# Nanobody substitutions against a thioredoxin-like fold protein

The target is a thioredoxin-like fold domain-containing protein from the Parcubacteria group.

Target sequence: MITIQFVTVPGCHECAKAKKIFEELKPQYPEMQITEIDVTSPEGMTLVQKYGIFSSPGIIVNGELFSTGALKKDEFIKKLDELRK

Starting nanobody, numbered sequentially along the chain: QVQLQESGGGLVQPGGSLRLSCAASGFTLSNYITSWVRQAPGEGREWVSYISTSGGKTYYADSVKGRFTIARDNVKNTLYLLMDSLKSDDTAVYYCARLSFYPAPDGGHRINVVWGQGTQVTVSS

The two are predicted to dock like this:
């Protein structure tokens, strides 16, 4: 199980791009469980404070901050492959 | 300069009431999402309540729903938390916070949080 918390801001172009990357990768990584969290929700505000997320999107993988800002697909794939072992 | 200053904390018995205030300077409260967050001793920060921009929509954590009320006075530029039916579990430092978002050069959004200094609330018999 790979748990991904995906912190988004409304109107964020890079958040939309990250969402498309997740949908593209789902068939290849069915163990991926993605929860999209609006930054303005109570959970979103908690995650921003807890992980120091100061640029959207915020990507948290298995409880560890992976990236903020533009998601780099190749680095994300490397992380997924690492966790699969 | 953007600042948030909380006040109104204190010692209160269980079942009691308090009103917390957060005076904002350097910005207009109603243009931002503003919130109350608390931190109990030895614990992480817990979101309590927030109020949206000029439309004034409010949200509460389940743990305080029905007992706490967030309010904004746009004339005084002050955010309030009205706390009723206080319990020992409500003992914490209470912070107000301003949340804002703006476009970043990389195409994402920068997420900015401005924190106040906090005010202590102690609920004890």
């Amino acid at each position: 199980m790979i748990t991904i918390q995906f912190v988004t801001v409304p109107g964020c172009h890079e958040c939309a791009k990250a969402k498309k990357i997740f949908e593209e990768l789902k068939p290849q990584y069915p163990e991926m469980q993605i929860t999209e969290i609006d930054v303005t929700s109570p959970e979103g505000m908690t995650l921003v404070q807890k992980y120091g997320i100061f640029s959207s999107p915020g990507i948290i993988v298995n409880g560890e901050l992976f990236s903020t800002g533009a998601l780099k697909k190749d680095e994300f794939i490397k992380k997924l492959d690492e966790l699969r072992k | 300069q953007v600042q948030l200053q909380e006040s109104g904390g204190g010692l209160v018995q269980p079942g009691g009431s308090l009103r917390l205030s957060c005076a904002a300077s350097g910005f207009t409260l109603s243009n931002y999402i503003t919130s109350w967050v608390r931190q109990a001793p030895g614990e992480g920060r817990e979101w309590v309540s927030y109020i949206s921009t000029s439309g004034g929509k409010t949200y509460y954590a389940d743990s305080v729903k029905g007992r706490f009320t967030i309010a904004r006075d746009n004339v005084k530029n002050t955010l309030y938390l009205l706390m009723d039916s206080l319990k020992s579990d409500d003992t914490a430092v209470y912070y107000c916070a301003r949340l804002s978002f703006y476009p970043a050069p990389d195409g994402g959004h920068r997420i900015n949080v401005v924190w106040g200094q906090g005010t202590q609330v102690t609920v004890s018999s």

All structures and outcomes described here are computed predictions, and none has been measured.

## CDR3 and CDR2 along the target loops

The first design combines G108→F and H109→V in the binder's CDR3, and computed binding goes down. Originally, G108 only grazes target C12, E14 and S56, while H109 lies against target V9 and C12 and hydrogen-bonds through its backbone to target S56. The variant cannot be placed reliably, so its contacts offer no explanation. The starting nanobody remains the current lead.

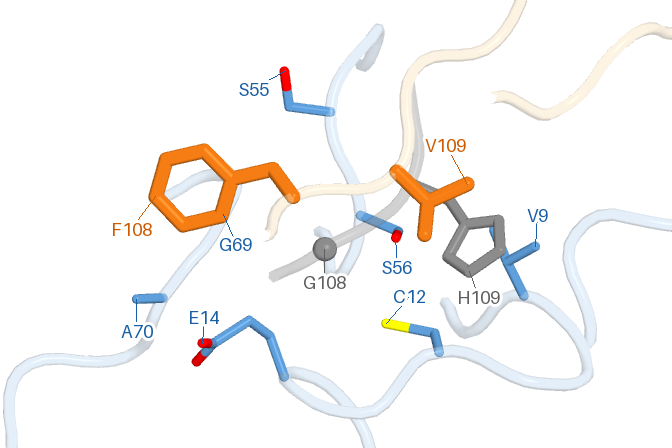
H109→V and G108→F near target V9, C12, E14 and S56, with old side chains gray, new ones orange and target residues blue. Dashes in these pictures mark polar contacts in a single prediction; the text follows the consensus of the predictions, so the two can differ.

With L99→Y and I111→Y, computed binding goes down. In the current lead, L99 touches target M45, and I111 sits among target V9, V39, V48 and F54, pairing its backbone with that of F54. Tyrosine may be too bulky at one or both hydrophobic sites, although no dependable pose is available to show this.

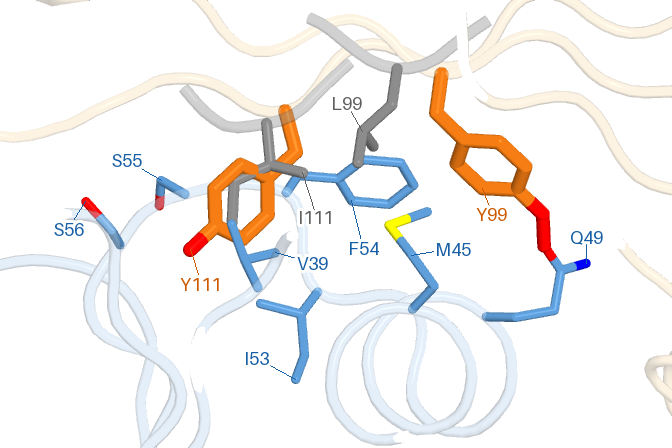
I111→Y and L99→Y with target V39, M45 and F54.

Pairing F101→L with H109→Y makes computed binding go up. L101 keeps the contacts with target V9 and V39 but gives up T40. Y109 preserves the histidine's packing and backbone bonds, and binder R110 gains a hydrogen bond to target S55. Either side chain may fit better around target V9, but their effects are not separated here. Both enter the current lead.

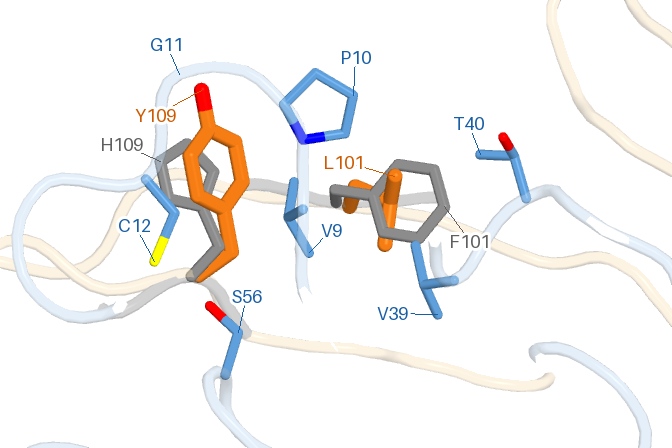
H109→Y and F101→L beside target V9, C12, V39 and T40.

The next design carries Y109→W and I111→L, and computed binding goes down sharply. Y109 had covered target V9 and C12, and I111 had rested on target V39, V48, F54 and S56. No trustworthy pose emerges. The larger ring or leucine's different branching could disturb the backbone hydrogen bonds these positions make.

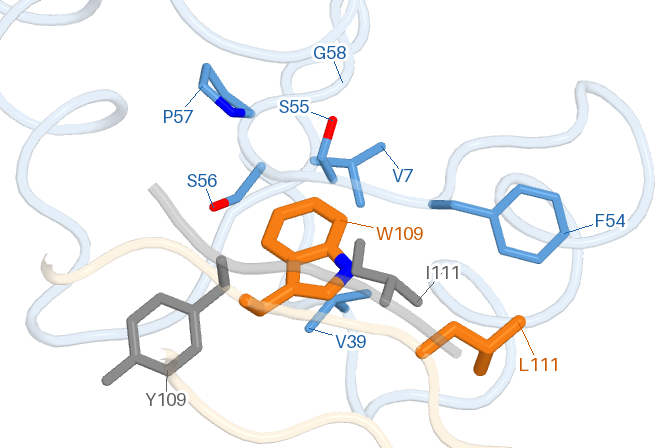
Y109→W and I111→L near target V39, F54, S55 and S56.

When L101→W accompanies G107→N, computed binding goes down. The substitutions replace a leucine touching target V9 and V39 and a glycine whose backbone bonds to those of target H13 and E14. Tryptophan adds bulk and asparagine restricts backbone freedom, but the variant's placement is too uncertain to favor either explanation.

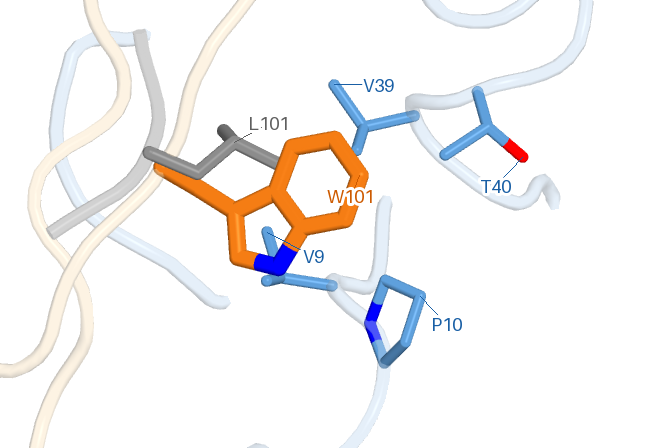
L101→W with target V9, P10, V39 and T40.

Y109→T together with R110→S sends computed binding down. The binder gives up the ring lying on target V9 and C12 and the arginine that hydrogen-bonds to target S55. The shorter side chains may not replace these interactions, though the new contacts cannot be modelled with confidence.

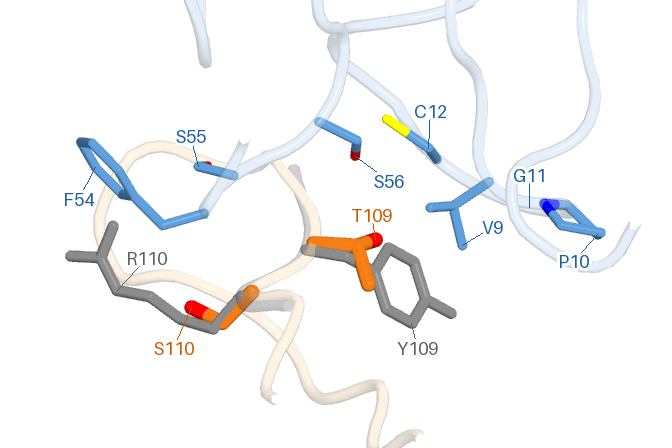
Y109→T and R110→S near target V9, C12, S55 and S56.

Combining Y50→Q in CDR2 with G107→N leaves computed binding about the same. Y50 only brushes target T40 in the current lead, whereas Q50 hydrogen-bonds to its backbone. N107 loses the glycine's backbone bonds to target H13 and E14, and binder R110 loses its bond to target S55. The gain and losses may offset each other, and neither substitution is kept.

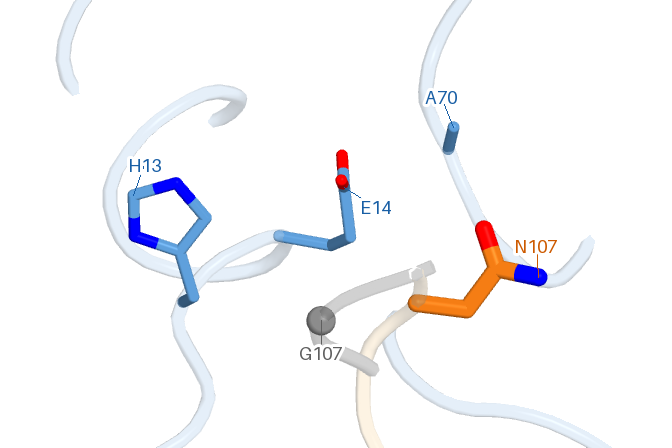
G107→N beside target H13, E14 and A70.

With G108→E and I111→E, computed binding goes down steeply. The variant has no reliable pose, but the earlier contacts suggest two difficulties. Position 108 lies near target E14, which could repel another carboxylate, and position 111 faces target V39, V48 and F54, where burying a charge should be costly.

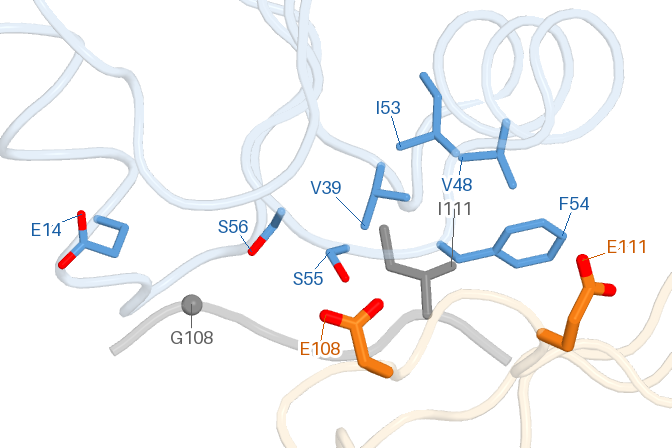
I111→E and G108→E, laid onto the earlier design's pose, with target E14, V39, V48 and F54.

A design joining K57→R in CDR2 with the reversion L101→F sees computed binding go down. K57 has no lasting contact with the target, while L101 touches target V9 and V39. This makes position 101 the likelier cause, but the variant's binding mode is unresolved and an indirect effect of arginine remains possible.

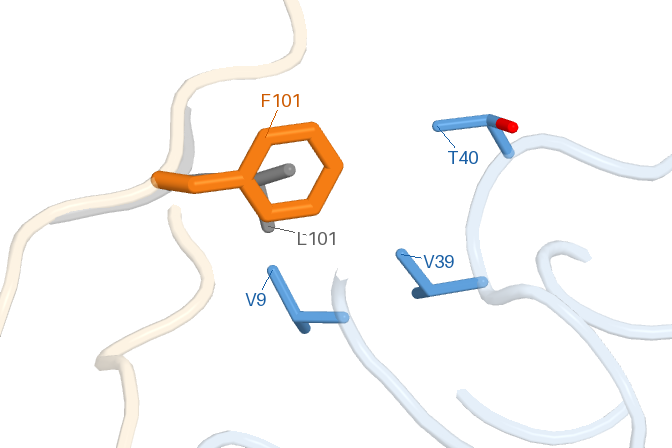
L101→F near target V9, V39 and T40.

After Y50→I and Y109→S, computed binding is essentially unchanged. I50 packs against target P42, replacing a faint contact with target T40. S109 loses target C12 but retains V9 and the backbone hydrogen bonds to S56. An aromatic ring at 109 thus seems unnecessary for that pairing, although I50 may be compensating. The current lead is retained.

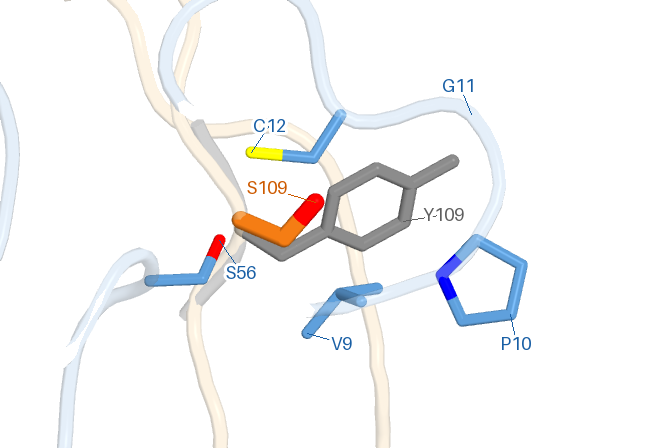
Y109→S with target V9, C12 and S56.

Introducing G108→F and I111→Y drives computed binding far down. Large rings replace a glycine close to target C12, E14 and S56 and an isoleucine nestled against target V39, V48 and F54. Crowding is a plausible cause, but there is no credible structure against which to check it.

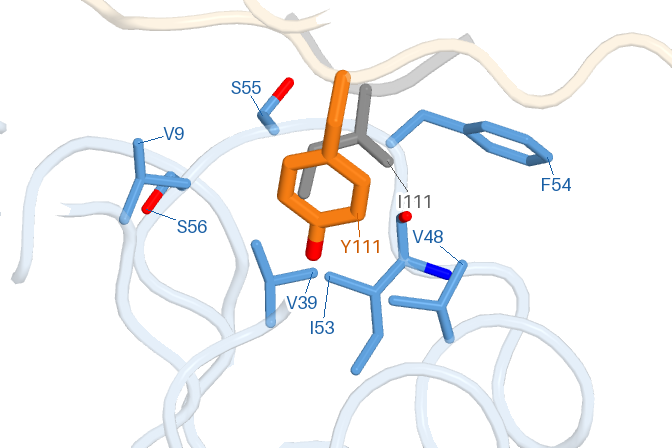
I111→Y among target V9, V39, V48 and F54.

With Y109→T alone, computed binding goes down. The tyrosine had touched target V9 and C12, and the variant cannot be positioned with confidence. Since serine is tolerated alongside Y50→I, ring loss may not be the whole reason. Threonine, like the valine tried earlier, branches at its β-carbon, which might hinder backbone pairing with target S56.

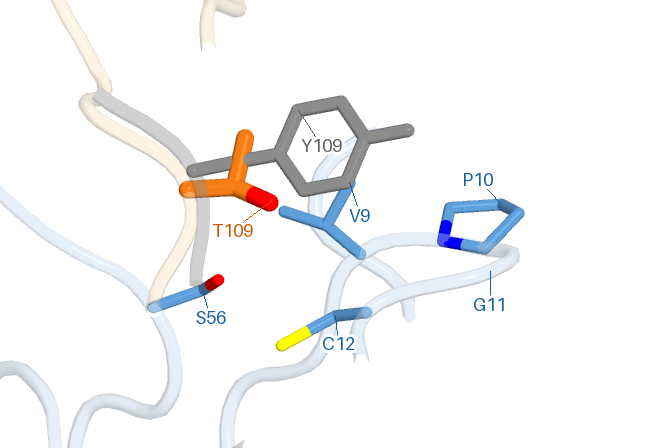
Y109→T beside target V9, G11, C12 and S56.

The single substitution G108→T makes computed binding go up. Where glycine only skimmed the surface, threonine packs against target E14 and G69, although binder R110 loses its hydrogen bond to target S55. A small, uncharged side chain appears to fill available space without phenylalanine's bulk or glutamate's charge. T108 joins the current lead.

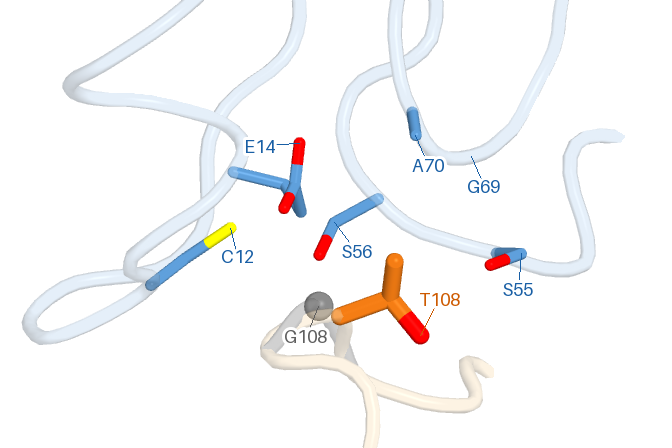
G108→T with target C12, E14, S56 and G69.

For L99→M with Y109→L, computed binding goes down by a wide margin. In the current lead, L99 contacts target T40 and M45, and Y109 contacts target V9 and C12. Both replacements are hydrophobic, so shape probably matters at one or both sites, but the variant gives no clear pose from which to judge.

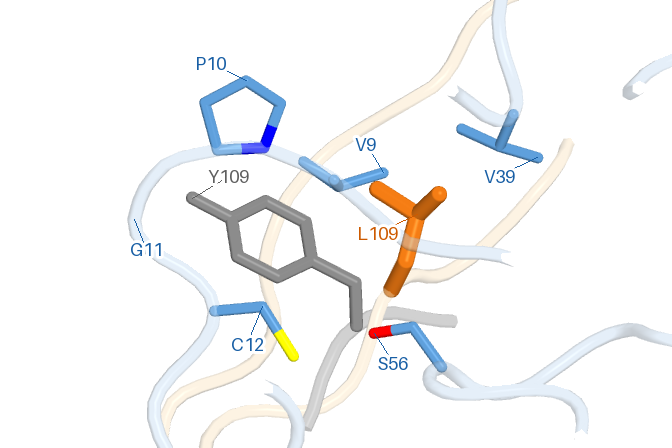
Y109→L near target V9, C12, V39 and S56.

## The interface rim and the flanks of CDR3

With T28→P in CDR1 and S100→G in CDR3, computed binding goes up, and both are carried forward. Neither position holds a steady target contact before or after. Binder Y50 also loses its hydrogen bond to the target T40 backbone, which comes and goes between designs. The contacts do not explain the gain, though proline and glycine could alter the loops' preferred shapes.

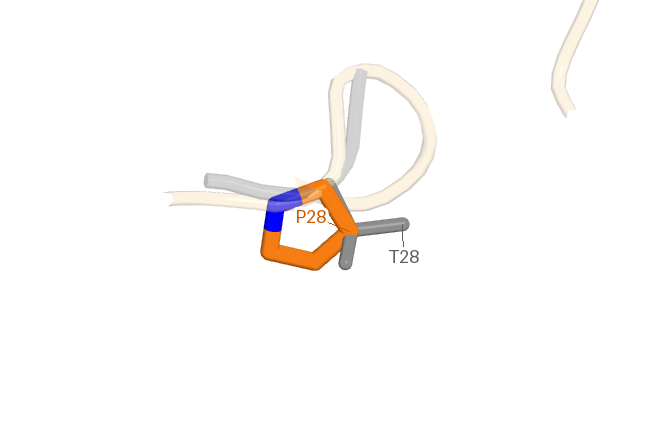
T28→P, with no target residue close enough to be drawn.

T53→P in CDR2 and R110→L in CDR3 together move computed binding up. Binder position 53 stays clear of the target, and L110 merely skims target F54, where arginine skimmed F54 and S55. Binder Y50 regains its bond to target T40, while L99 loses a contact with target V39. The benefit may be indirect and cannot be assigned to either substitution. This design becomes the current lead.

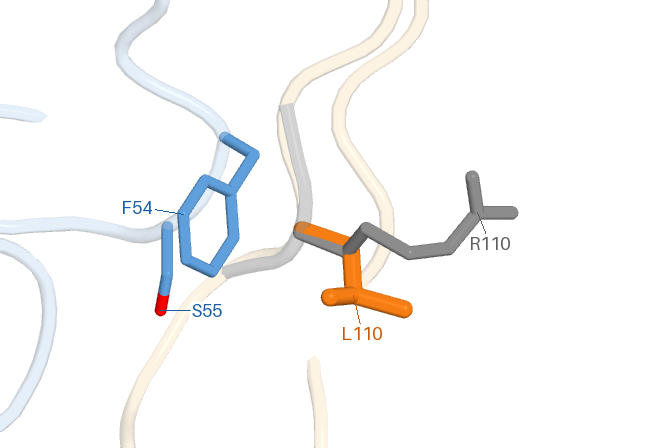
R110→L beside target F54 and S55.

When T58→I in CDR2 is paired with V113→T in CDR3, computed binding goes up. Position 58 makes no persistent target contact, and position 113 only grazes target V48 with either side chain. Elsewhere, binder framework residue W47 gains packing on target Q49 and binder L99 loses target T40, suggesting a small shift in how the nanobody sits. Both substitutions are kept.

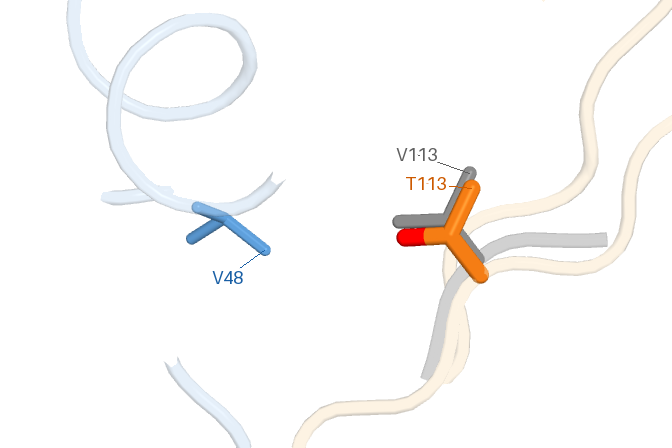
V113→T next to target V48.

On its own, L101→F brings computed binding down. Phenylalanine keeps target V9 and V39 and adds T40, but binder I111 loses its packing against target S55. The larger ring may displace the nearby part of CDR3, so an added local contact need not help the whole interface. Leucine stays.

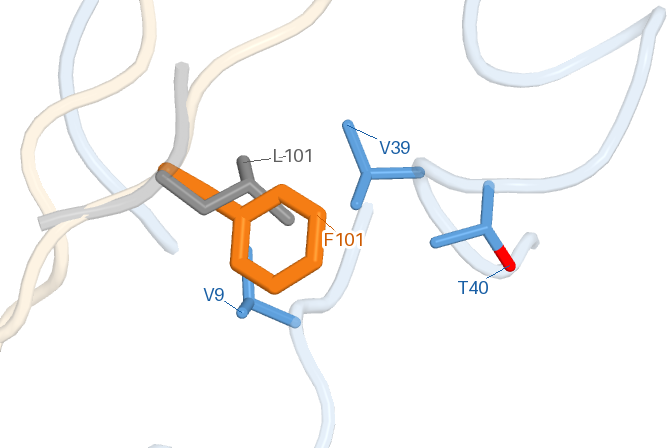
L101→F with target V9, V39 and T40.

With S30→R and T34→M in CDR1, computed binding goes down. Neither position engages the target consistently in either design, so direct contacts do not account for the decline. The current lead is unchanged.

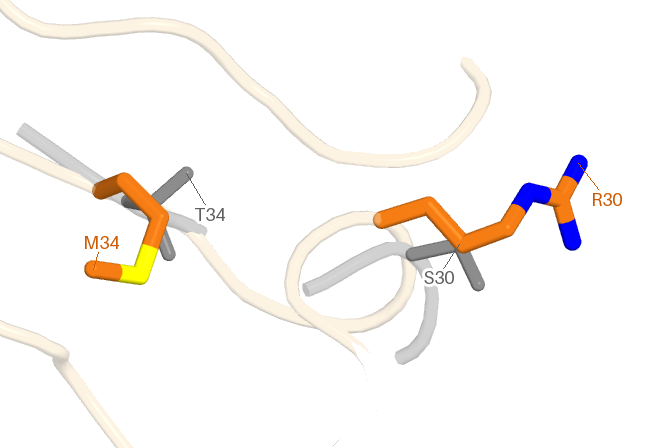
S30→R and T34→M, with no target residue near enough to be drawn.

## The whole interface

The best design overall carries T28→P, T53→P, T58→I, S100→G, F101→L, G108→T, H109→Y, R110→L and V113→T. Its computed binding is far above that of the starting nanobody, and its interface is predicted with confidence.

Final sequence: QVQLQESGGGLVQPGGSLRLSCAASGFPLSNYITSWVRQAPGEGREWVSYISPSGGKIYYADSVKGRFTIARDNVKNTLYLLMDSLKSDDTAVYYCARLGLYPAPDGTYLINTVWGQGTQVTVSS

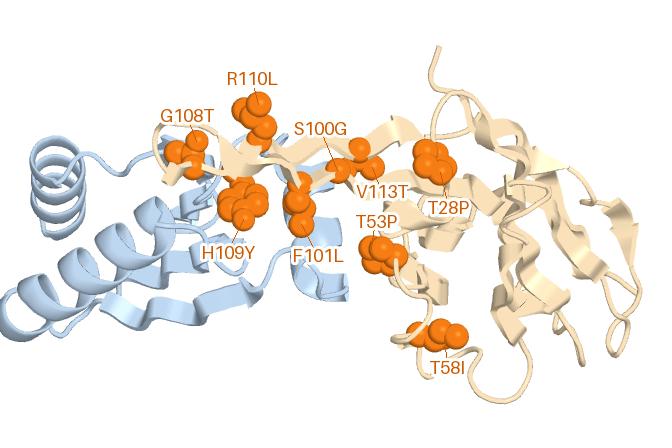
The final complex, with the target pale blue, the binder pale orange and side chains that differ from the start as orange spheres.

The predictions favor a CDR3 that pairs its backbone with the target's: binder G107 with target H13 and E14, Y109 with target S56, and I111 with target F54. Around these bonds, they favor a small, uncharged threonine at 108 against target E14 and G69, and leucine over phenylalanine at 101 against target V9 and V39. Tyrosine suits position 109 beside target V9 and C12, although histidine and serine also preserve the backbone pairing. Isoleucine at 111 covers the hydrophobic patch of target V9, V39, V48 and F54. Every design replacing it lowers computed binding, though each also carries a second substitution.

The neighboring surface is met mainly by hydrophobic and aromatic side chains. Binder I33, Y50, Y59 and L99 together cover target T40, P42 and M45, while framework residues W47 and W115 between them reach target M45, T46 and Q49. Position 50 appears tolerant, accepting glutamine or isoleucine in paired designs. Paired substitutions with little direct contact, including those placing prolines in CDR1 and CDR2, can also raise computed binding.

The predictions most clearly disfavor threonine at 109 and phenylalanine at 101, each tested alone. With less certainty, the paired designs argue against tryptophan at 101, a large ring or negative charge at 108 or 111, and valine, leucine or tryptophan at 109.